Mutations in a minibinder against a Pseudalgibacter alginicilyticus DUF5018 domain-containing protein

The target is the DUF5018 domain-containing protein of Pseudalgibacter alginicilyticus.

Target sequence: MDIIIKNIKIMKNIKNILFFLLTIVMFSSCEPRVELDRGQWGNNSDLINVLLYVYEFDEHELQEFYDTGELTPSVRKVQRGTGVNIDDINHTASIDLPAAYSLVDDVVVIAVQHHGTLVEPLNGAPTMGLPADLTGGSYTYRIHSADGNYTDWVITVNQL

Starting binder sequence: QRAYKAYADRYGSSPKSRFYVRFIFILQELEEARREGDEEEAEELKEEGREAIKEYWEARAAQ

In silico complex, binder last:
Amino acid sequence: MDIIIKNIKIMKNIKNILFFLLTIVMFSSCEPRVELDRGQWGNNSDLINVLLYVYEFDEHELQEFYDTGELTPSVRKVQRGTGVNIDDINHTASIDLPAAYSLVDDVVVIAVQHHGTLVEPLNGAPTMGLPADLTGGSYTYRIHSADGNYTDWVITVNQL
Amino acid sequence: QRAYKAYADRYGSSPKSRFYVRFIFILQELEEARREGDEEEAEELKEEGREAIKEYWEARAAQ
Repeated sequence: MDIIIKNIKIMKNIKNILFFLLTIVMFSSCEPRVELDRGQWGNNSDLINVLLYVYEFDEHELQEFYDTGELTPSVRKVQRGTGVNIDDINHTASIDLPAAYSLVDDVVVIAVQHHGTLVEPLNGAPTMGLPADLTGGSYTYRIHSADGNYTDWVITVNQL
Repeated sequence: QRAYKAYADRYGSSPKSRFYVRFIFILQELEEARREGDEEEAEELKEEGREAIKEYWEARAAQ
């Protein structure tokens, strides 16, 4: 009788120990610190360039598709932004859309070149690389560096 | 793609921008229908593309 009860208590203790050890392994395994690249780019969150692309269809291709359905039109993404200014001290940038194009009437995409790992829009700033409403004037983007740091950049889009 | 449709509903404030987003989506679906050999869907998508173009030209002419 006493030997059986002692064995049950031992088995309960082992079960609790195994659960505790499994919990430690789960937390240790679930804390995968991605080893950050510590090369020359490890702390780099620089903004290099700002771009504005306008989507364009050829009207002759639209007409031929309408008339025949045989030619499949293709959209072009054309860089139309000008007057890029980047202030590395204040972490601000600006770009102009020429008067020939309209932030309201055209399909416009903002993009950047940077040395970081990720560009994060803040406070509802438009997603880079997708058509967006760029009439808000200025936007804040967080550029993350490979070592887990970041710099916040304010980018202004001007309609000439 | 659904991303283009969401932007058309929220950020396509003009007849041109709404048409461009809609038409790009139609062309993507048309390419897929042709790749799959679905001729009936391809003809339906061509007609949807023609209607989108017509609506755009009518809206542009009314400005």

All structures and binding effects described here are computed predictions, not experimental measurements.

Round 1 introduces Y20→R in the binder's second helix. Y20 lies against target residues Y55, E56, F57 and V107 and hydrogen bonds to the F57 backbone. When the mutation is modeled, the complex is destabilized, and it is not kept. R20 still touches the target's F57 and V107 and forms a salt bridge with D106, but the backbone bond is gone, the binder moves, and its K16 loses its own bridge to D106. The new charge pair probably cannot replace a ring that both covers this surface and bonds to it.

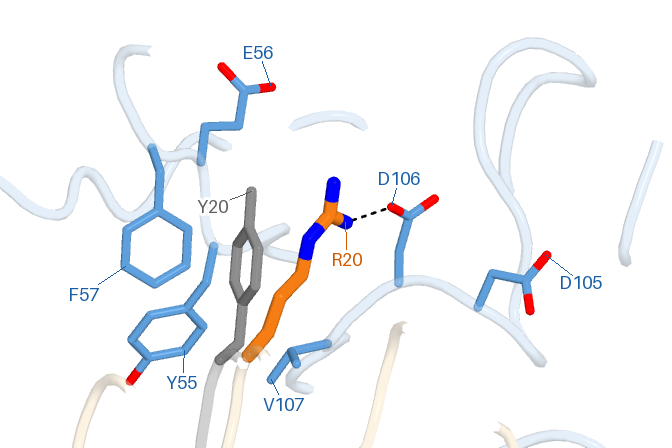
Y20→R near target residues Y55, F57, D106 and V107, with the old side chain in gray, the new one in orange and target residues in blue. Throughout, dashed lines are the polar contacts of just the one model drawn; a bond that most other predictions lack is treated as absent in the text.

Round 2 combines S13→T/E44→R. Binder S13, in the loop after the first helix, hydrogen bonds to the backbone of target V104, while E44 in the third helix has no lasting contact. The predicted effect on binding is favorable, and this variant becomes the parent sequence. T13 retains the bond and also touches target D133, whereas R44 stays clear of the target. Elsewhere, binder Y7 gains a bond to the target's P131 backbone and V21 meets P131, although S14 loses its bond to D105. Threonine's extra methyl group may improve the fit, but the two mutations are not tested separately.

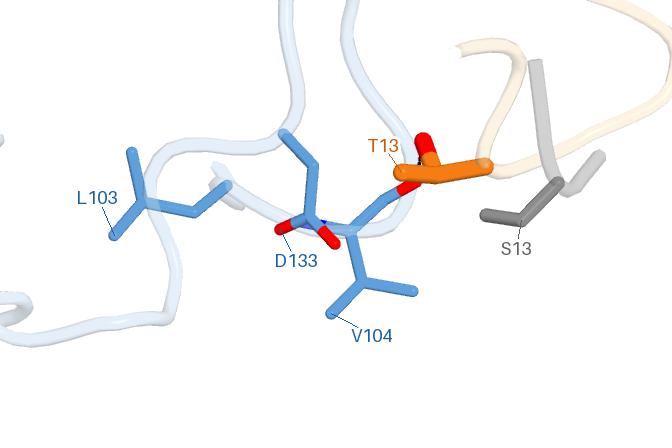
S13→T beside target residues L103, V104 and D133.

Round 3 tests T13→R/G49→M. Binder T13 contacts target V104 and D133, and G49 in the third helix only grazes target F65. The binder carrying both is predicted to fall far short of the parent sequence, which is retained. R13 trades the V104 bond for a salt bridge with D133, and M49 rests against F65. Meanwhile, binder Y20 loses its backbone bond, and F23 and L27 lose contact with target F65 and P73, respectively. Either larger side chain could be disturbing the seating of the second helix.

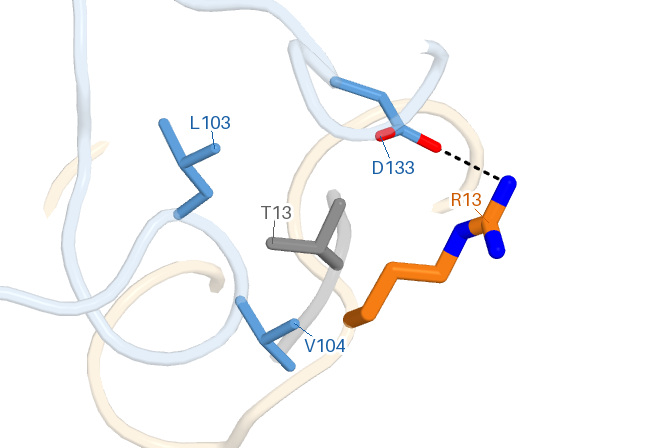
T13→R with target residues L103, V104 and D133.

Round 4 makes Y11→H at the end of the binder's first helix, where tyrosine only brushes target D133. Modeling this mutation stabilizes the complex, and it is carried forward. H11 sits against target P126 and forms a backbone-to-backbone hydrogen bond with D133, while binder Y7 reaches target T127. Because the new bond uses the main chain, the smaller ring probably helps by letting the helix end settle closer to this target loop.

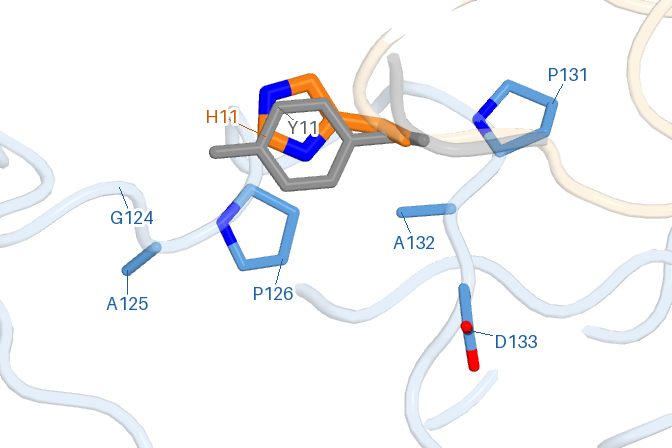
Y11→H near target residues P126, P131, A132 and D133, with the old binder superimposed on the new pose.

Round 5 pairs A3→L/K16→E. Binder A3, in the first helix, has marginal contact with target I17, and K16, in the second, lies against target V107. The computed effect on binding is strongly unfavorable, and both are discarded. L3 finds no stable partner, and E16 sits next to the similarly charged target D105. The binder shifts, and its Y7 loses hold of target T127, L130 and P131. Repulsion from the acidic D105 and D106 is a plausible cause, though a contribution from L3 cannot be excluded.

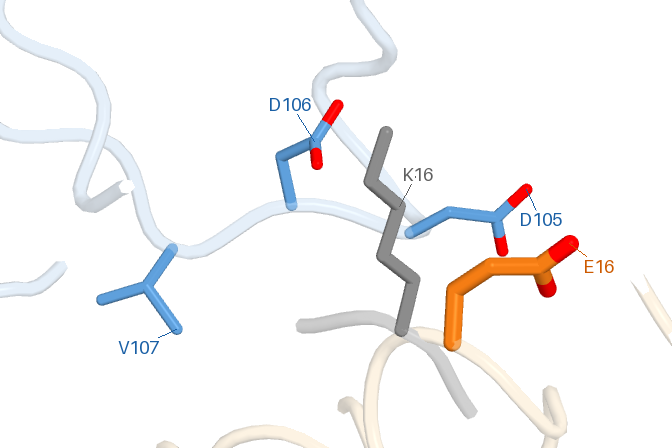
K16→E beside target residues D105, D106 and V107.

Round 6 introduces L27→W in the binder's second helix, where leucine nestles among target F57, F65 and P73. This variant is predicted to bind far less well than the parent sequence and is dropped. W27 bonds to the target's P73 backbone and touches V75, but gives up F57 and F65 as the binder is displaced. The indole is probably too bulky for a hydrophobic site that leucine already fills.

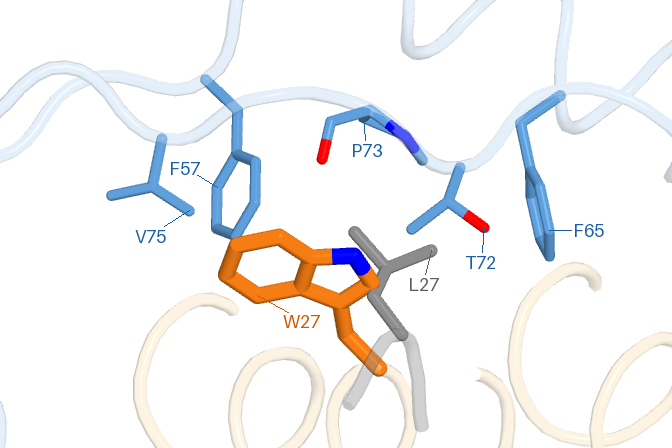
L27→W among target residues F57, F65, P73 and V75.

Round 7 tests I53→V in the binder's third helix. I53 contacts L62, F65 and Y66 on a target helix. In the model, the stability of the complex is essentially unaffected, and the parent sequence stands. V53 keeps L62 and Y66, but both it and binder L30 lose F65. A slightly smaller hydrophobic side chain appears to cover enough of this patch.

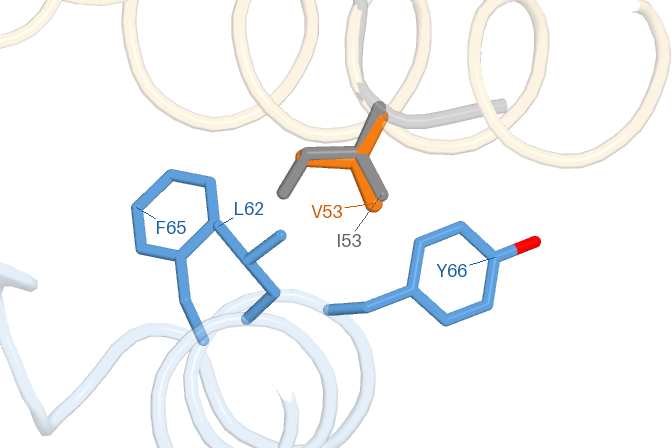
I53→V facing target residues L62, F65 and Y66.

Round 8 makes Y20→F. Binder Y20 now contacts target Y55, E56, F57, V75 and V107, with its hydroxyl bonded to the F57 backbone. The predicted effect on binding is severely unfavorable, and tyrosine stays. The phenylalanine still touches Y55, F57 and V107 but cannot make the bond. The binder repositions, losing the links from its Y7 to target P131's backbone and from H11 to target P126. Both replacements at position 20 lack the F57 bond, which suggests that the hydroxyl fixes the binder's orientation in a way that a ring alone cannot.

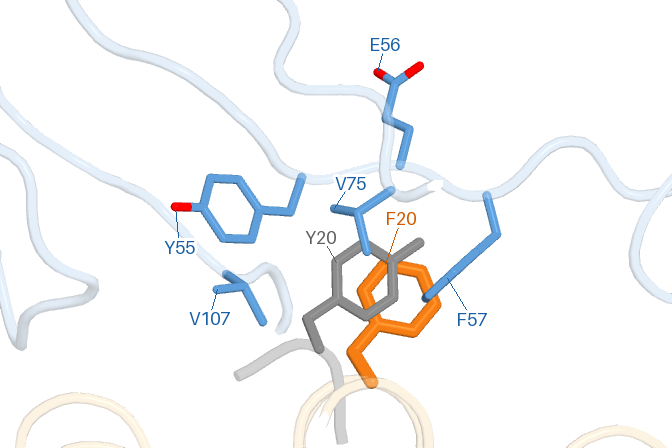
Y20→F with target residues Y55, E56, F57, V75 and V107.

Round 9 introduces G12→V in the binder's first loop, where glycine makes no consistent contact. The binder with this mutation is predicted to outperform the parent sequence and replaces it. V12 lies against target P131 and A132, binder T13 now hydrogen bonds to D133 through both backbone and side chain, and Y7 reaches target P126. Valine probably fills an empty nonpolar space, and may also stiffen the loop in a shape suited to these bonds.

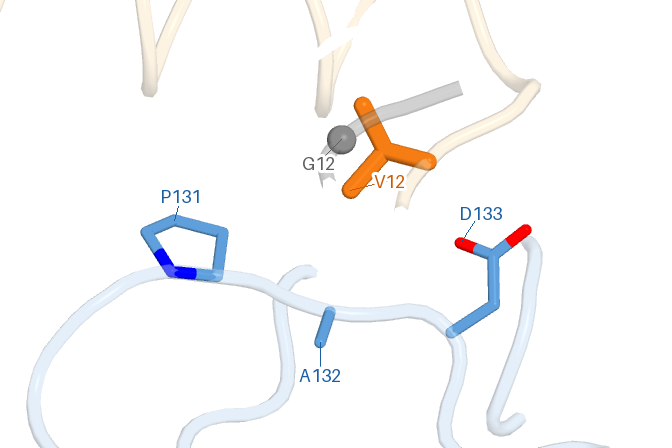
G12→V next to target residues P131, A132 and D133.

Round 10 tests I24→F in the binder's second helix, where isoleucine touches target Y55, F57 and P131. The modeled complex is about as stable as before, and the mutation is not adopted. F24 keeps these partners and adds target V75, while neighboring binder F25 loses target L21. The site seems to have room for a ring without rewarding it.

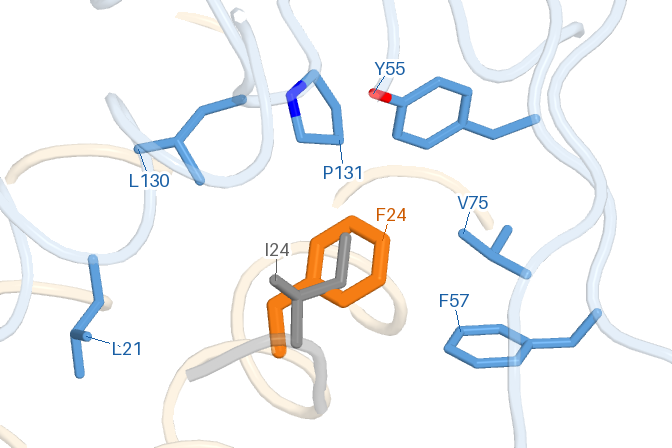
I24→F among target residues Y55, F57, V75 and P131.

Round 11 makes R34→K, late in the binder's second helix. R34 hydrogen bonds to target T72 and the G69 backbone. The computed effect on binding is negligible, so arginine remains. K34 keeps the T72 bond and binder K46 takes over the bond to G69, which may compensate. Binder S14 also loses its bond to target V104, at no evident cost.

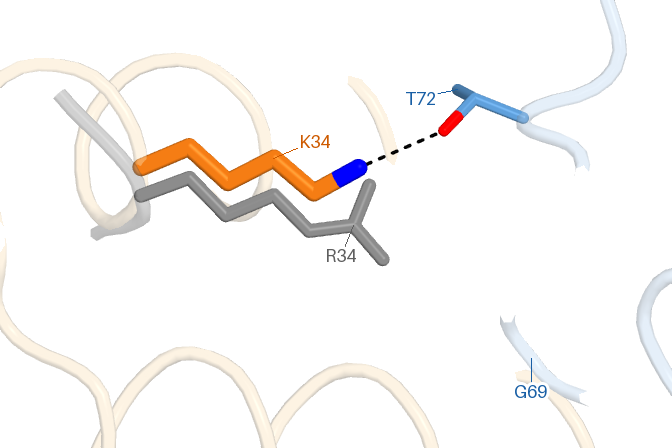
R34→K with target residues G69 and T72.

Round 12 combines E32→K/E36→L in the binder's second helix. These glutamates only skim target F20 and K12, respectively. The double mutant is predicted to match the parent sequence and is set aside. Neither new side chain holds a contact, so both positions probably lie outside the working interface.

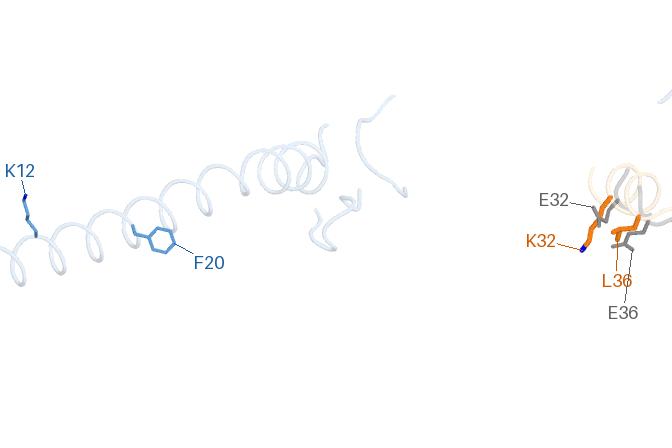
E32→K/E36→L near target residues K12 and F20.

Round 13 introduces Y7→H in the binder's first helix. Y7 spreads over target P126, T127, L130 and P131 and bonds to the P131 backbone. Modeling leaves the complex about equally stable, and the parent sequence is unchanged. H7 retains only the L130 contact and the backbone bond. That bond may matter more than the breadth of the ring's coverage.

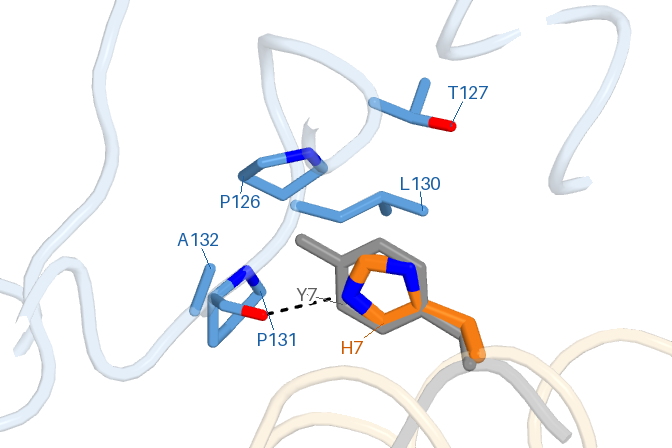
Y7→H against target residues P126, T127, L130 and P131.

Round 14 tests E31→N in the binder's second helix, where glutamate has no persistent partner. The predicted effect on binding is neutral, and the mutation is not kept. N31 just reaches target T72, and the negative charge at this position appears dispensable.

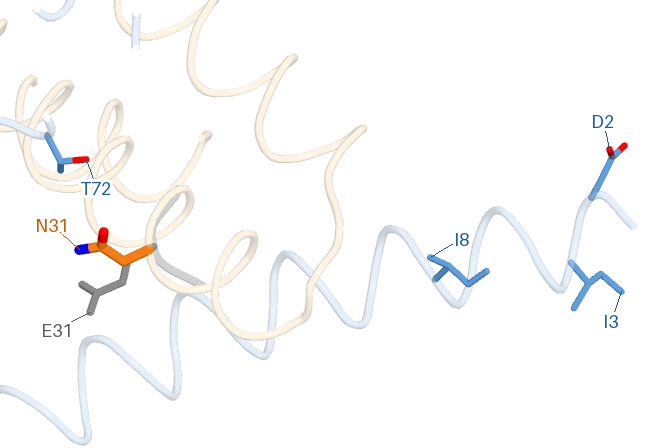
E31→N near target residues D2, I3, I8 and T72.

Round 15 makes R10→K in the binder's first helix, where arginine does not reliably reach the target. This binder is expected to perform on a par with the parent sequence, which stays in place. K10 touches target G124, but this peripheral contact seems to add little.

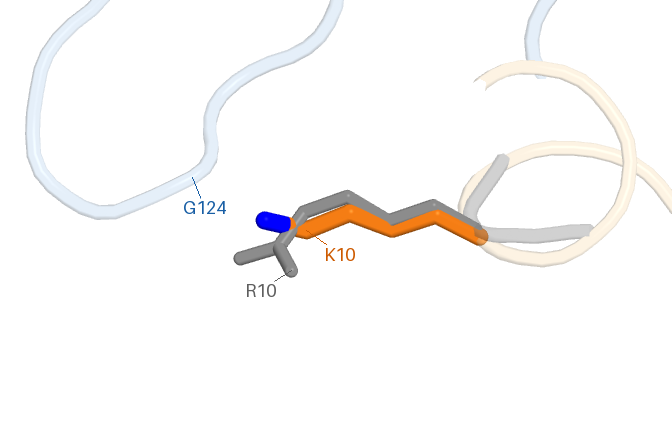
R10→K beside target residue G124.

Round 16 introduces E32→R, replacing the binder glutamate that grazes target F20. The modeled complex is neither stabilized nor destabilized appreciably, and E32 remains. Like lysine in round 12, arginine finds no lasting contact, suggesting that charge here matters little.

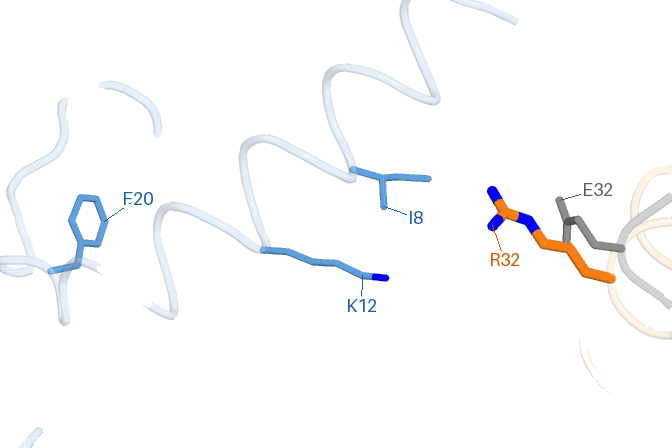
E32→R near target residues I8, K12 and F20.

Round 17 tests E31→I, again at a binder position with no regular target contact. The computed effect on binding is null, and the parent sequence is retained. I31 rests against target T72, but as in round 14, reaching this loop residue brings no apparent benefit.

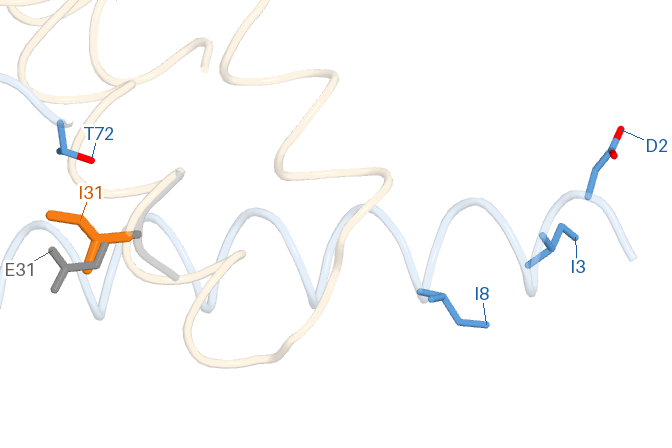
E31→I with target residues D2, I3, I8 and T72.

Round 18 makes W57→V in the binder's third helix. W57 hydrogen bonds to target E59 and covers L62, Q63 and Y66. The variant is predicted to bind about as well as the parent sequence and is not carried forward. V57 keeps none of these interactions, and the contacts do not explain why so large a loss is tolerated.

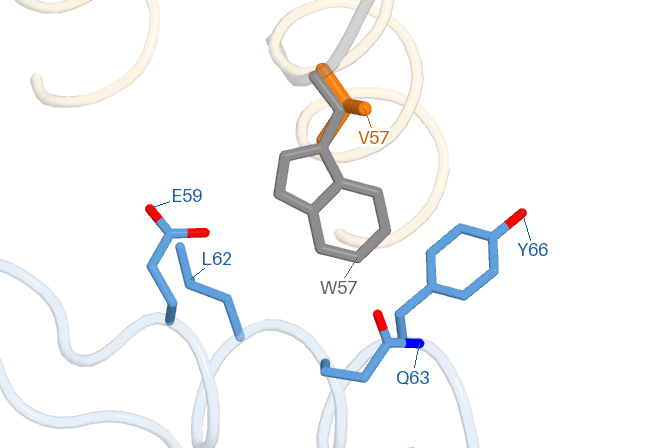
W57→V opposite target residues E59, L62, Q63 and Y66.

Round 19 introduces I53→R, where the binder's isoleucine lies against target L62, F65 and Y66. When this mutation is modeled, the complex is destabilized, and isoleucine is kept. R53 touches L62 and Y66 and bonds to Q63, but loses F65. Binder I24 also loses target F57, and W57 loses its bond to target E59. Since rounds 7 and 18 tolerate the F65 and E59 losses, the likelier cause is a long, charged side chain on a hydrophobic patch.

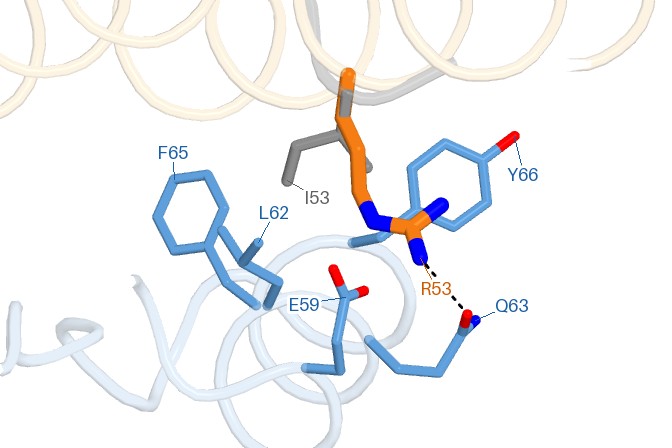
I53→R with target residues E59, L62, Q63, F65 and Y66.

The best design overall is that of round 9, carrying Y11→H/G12→V/S13→T/E44→R. It is predicted to bind far better than the starting design, and its interface is modeled with confidence.

Final binder sequence: QRAYKAYADRHVTSPKSRFYVRFIFILQELEEARREGDEEEAERLKEEGREAIKEYWEARAAQ

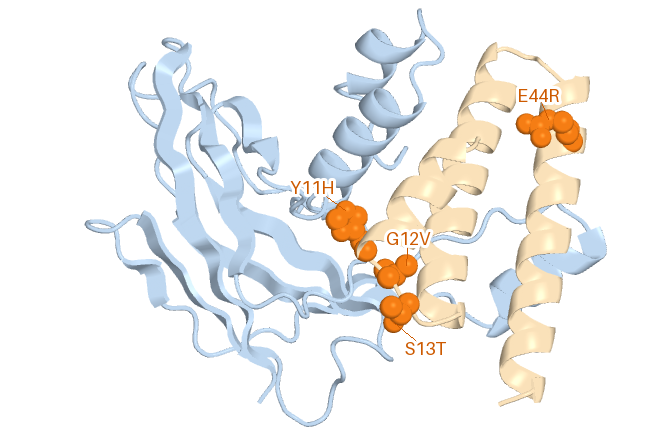
The final complex, with the target in pale blue, the binder in pale orange and side chains that differ from the start as orange spheres.

For this target, the predictions favor a second helix anchored by tyrosine at binder position 20, with its hydroxyl bonded to the target's F57 backbone. Binder F23, I24, L27 and I53 cover the neighboring hydrophobic surface formed by target Y55, F57, L62, F65, Y66 and P73. Position 27 suits leucine, position 24 accepts isoleucine or phenylalanine, and position 53 accepts isoleucine or valine, while F23 is untested. The predicted gains center on binder positions 11 to 13, where histidine, valine and threonine fit closely against target P126 and P131 to D133, although threonine's benefit is not separated from that of E44→R. Nearby, position 7 works with either tyrosine or histidine bonded to the target's P131 backbone.

The predictions disfavor losing the hydroxyl at binder position 20, placing tryptophan at 27 or putting arginine at 53. With less certainty, because the mutations are paired, they also disfavor an acid at 16 near the target's aspartates and enlarging 13 and 49 together. The substitutions tried at binder positions 10, 31, 32, 34, 36 and 57 leave predicted binding about the same.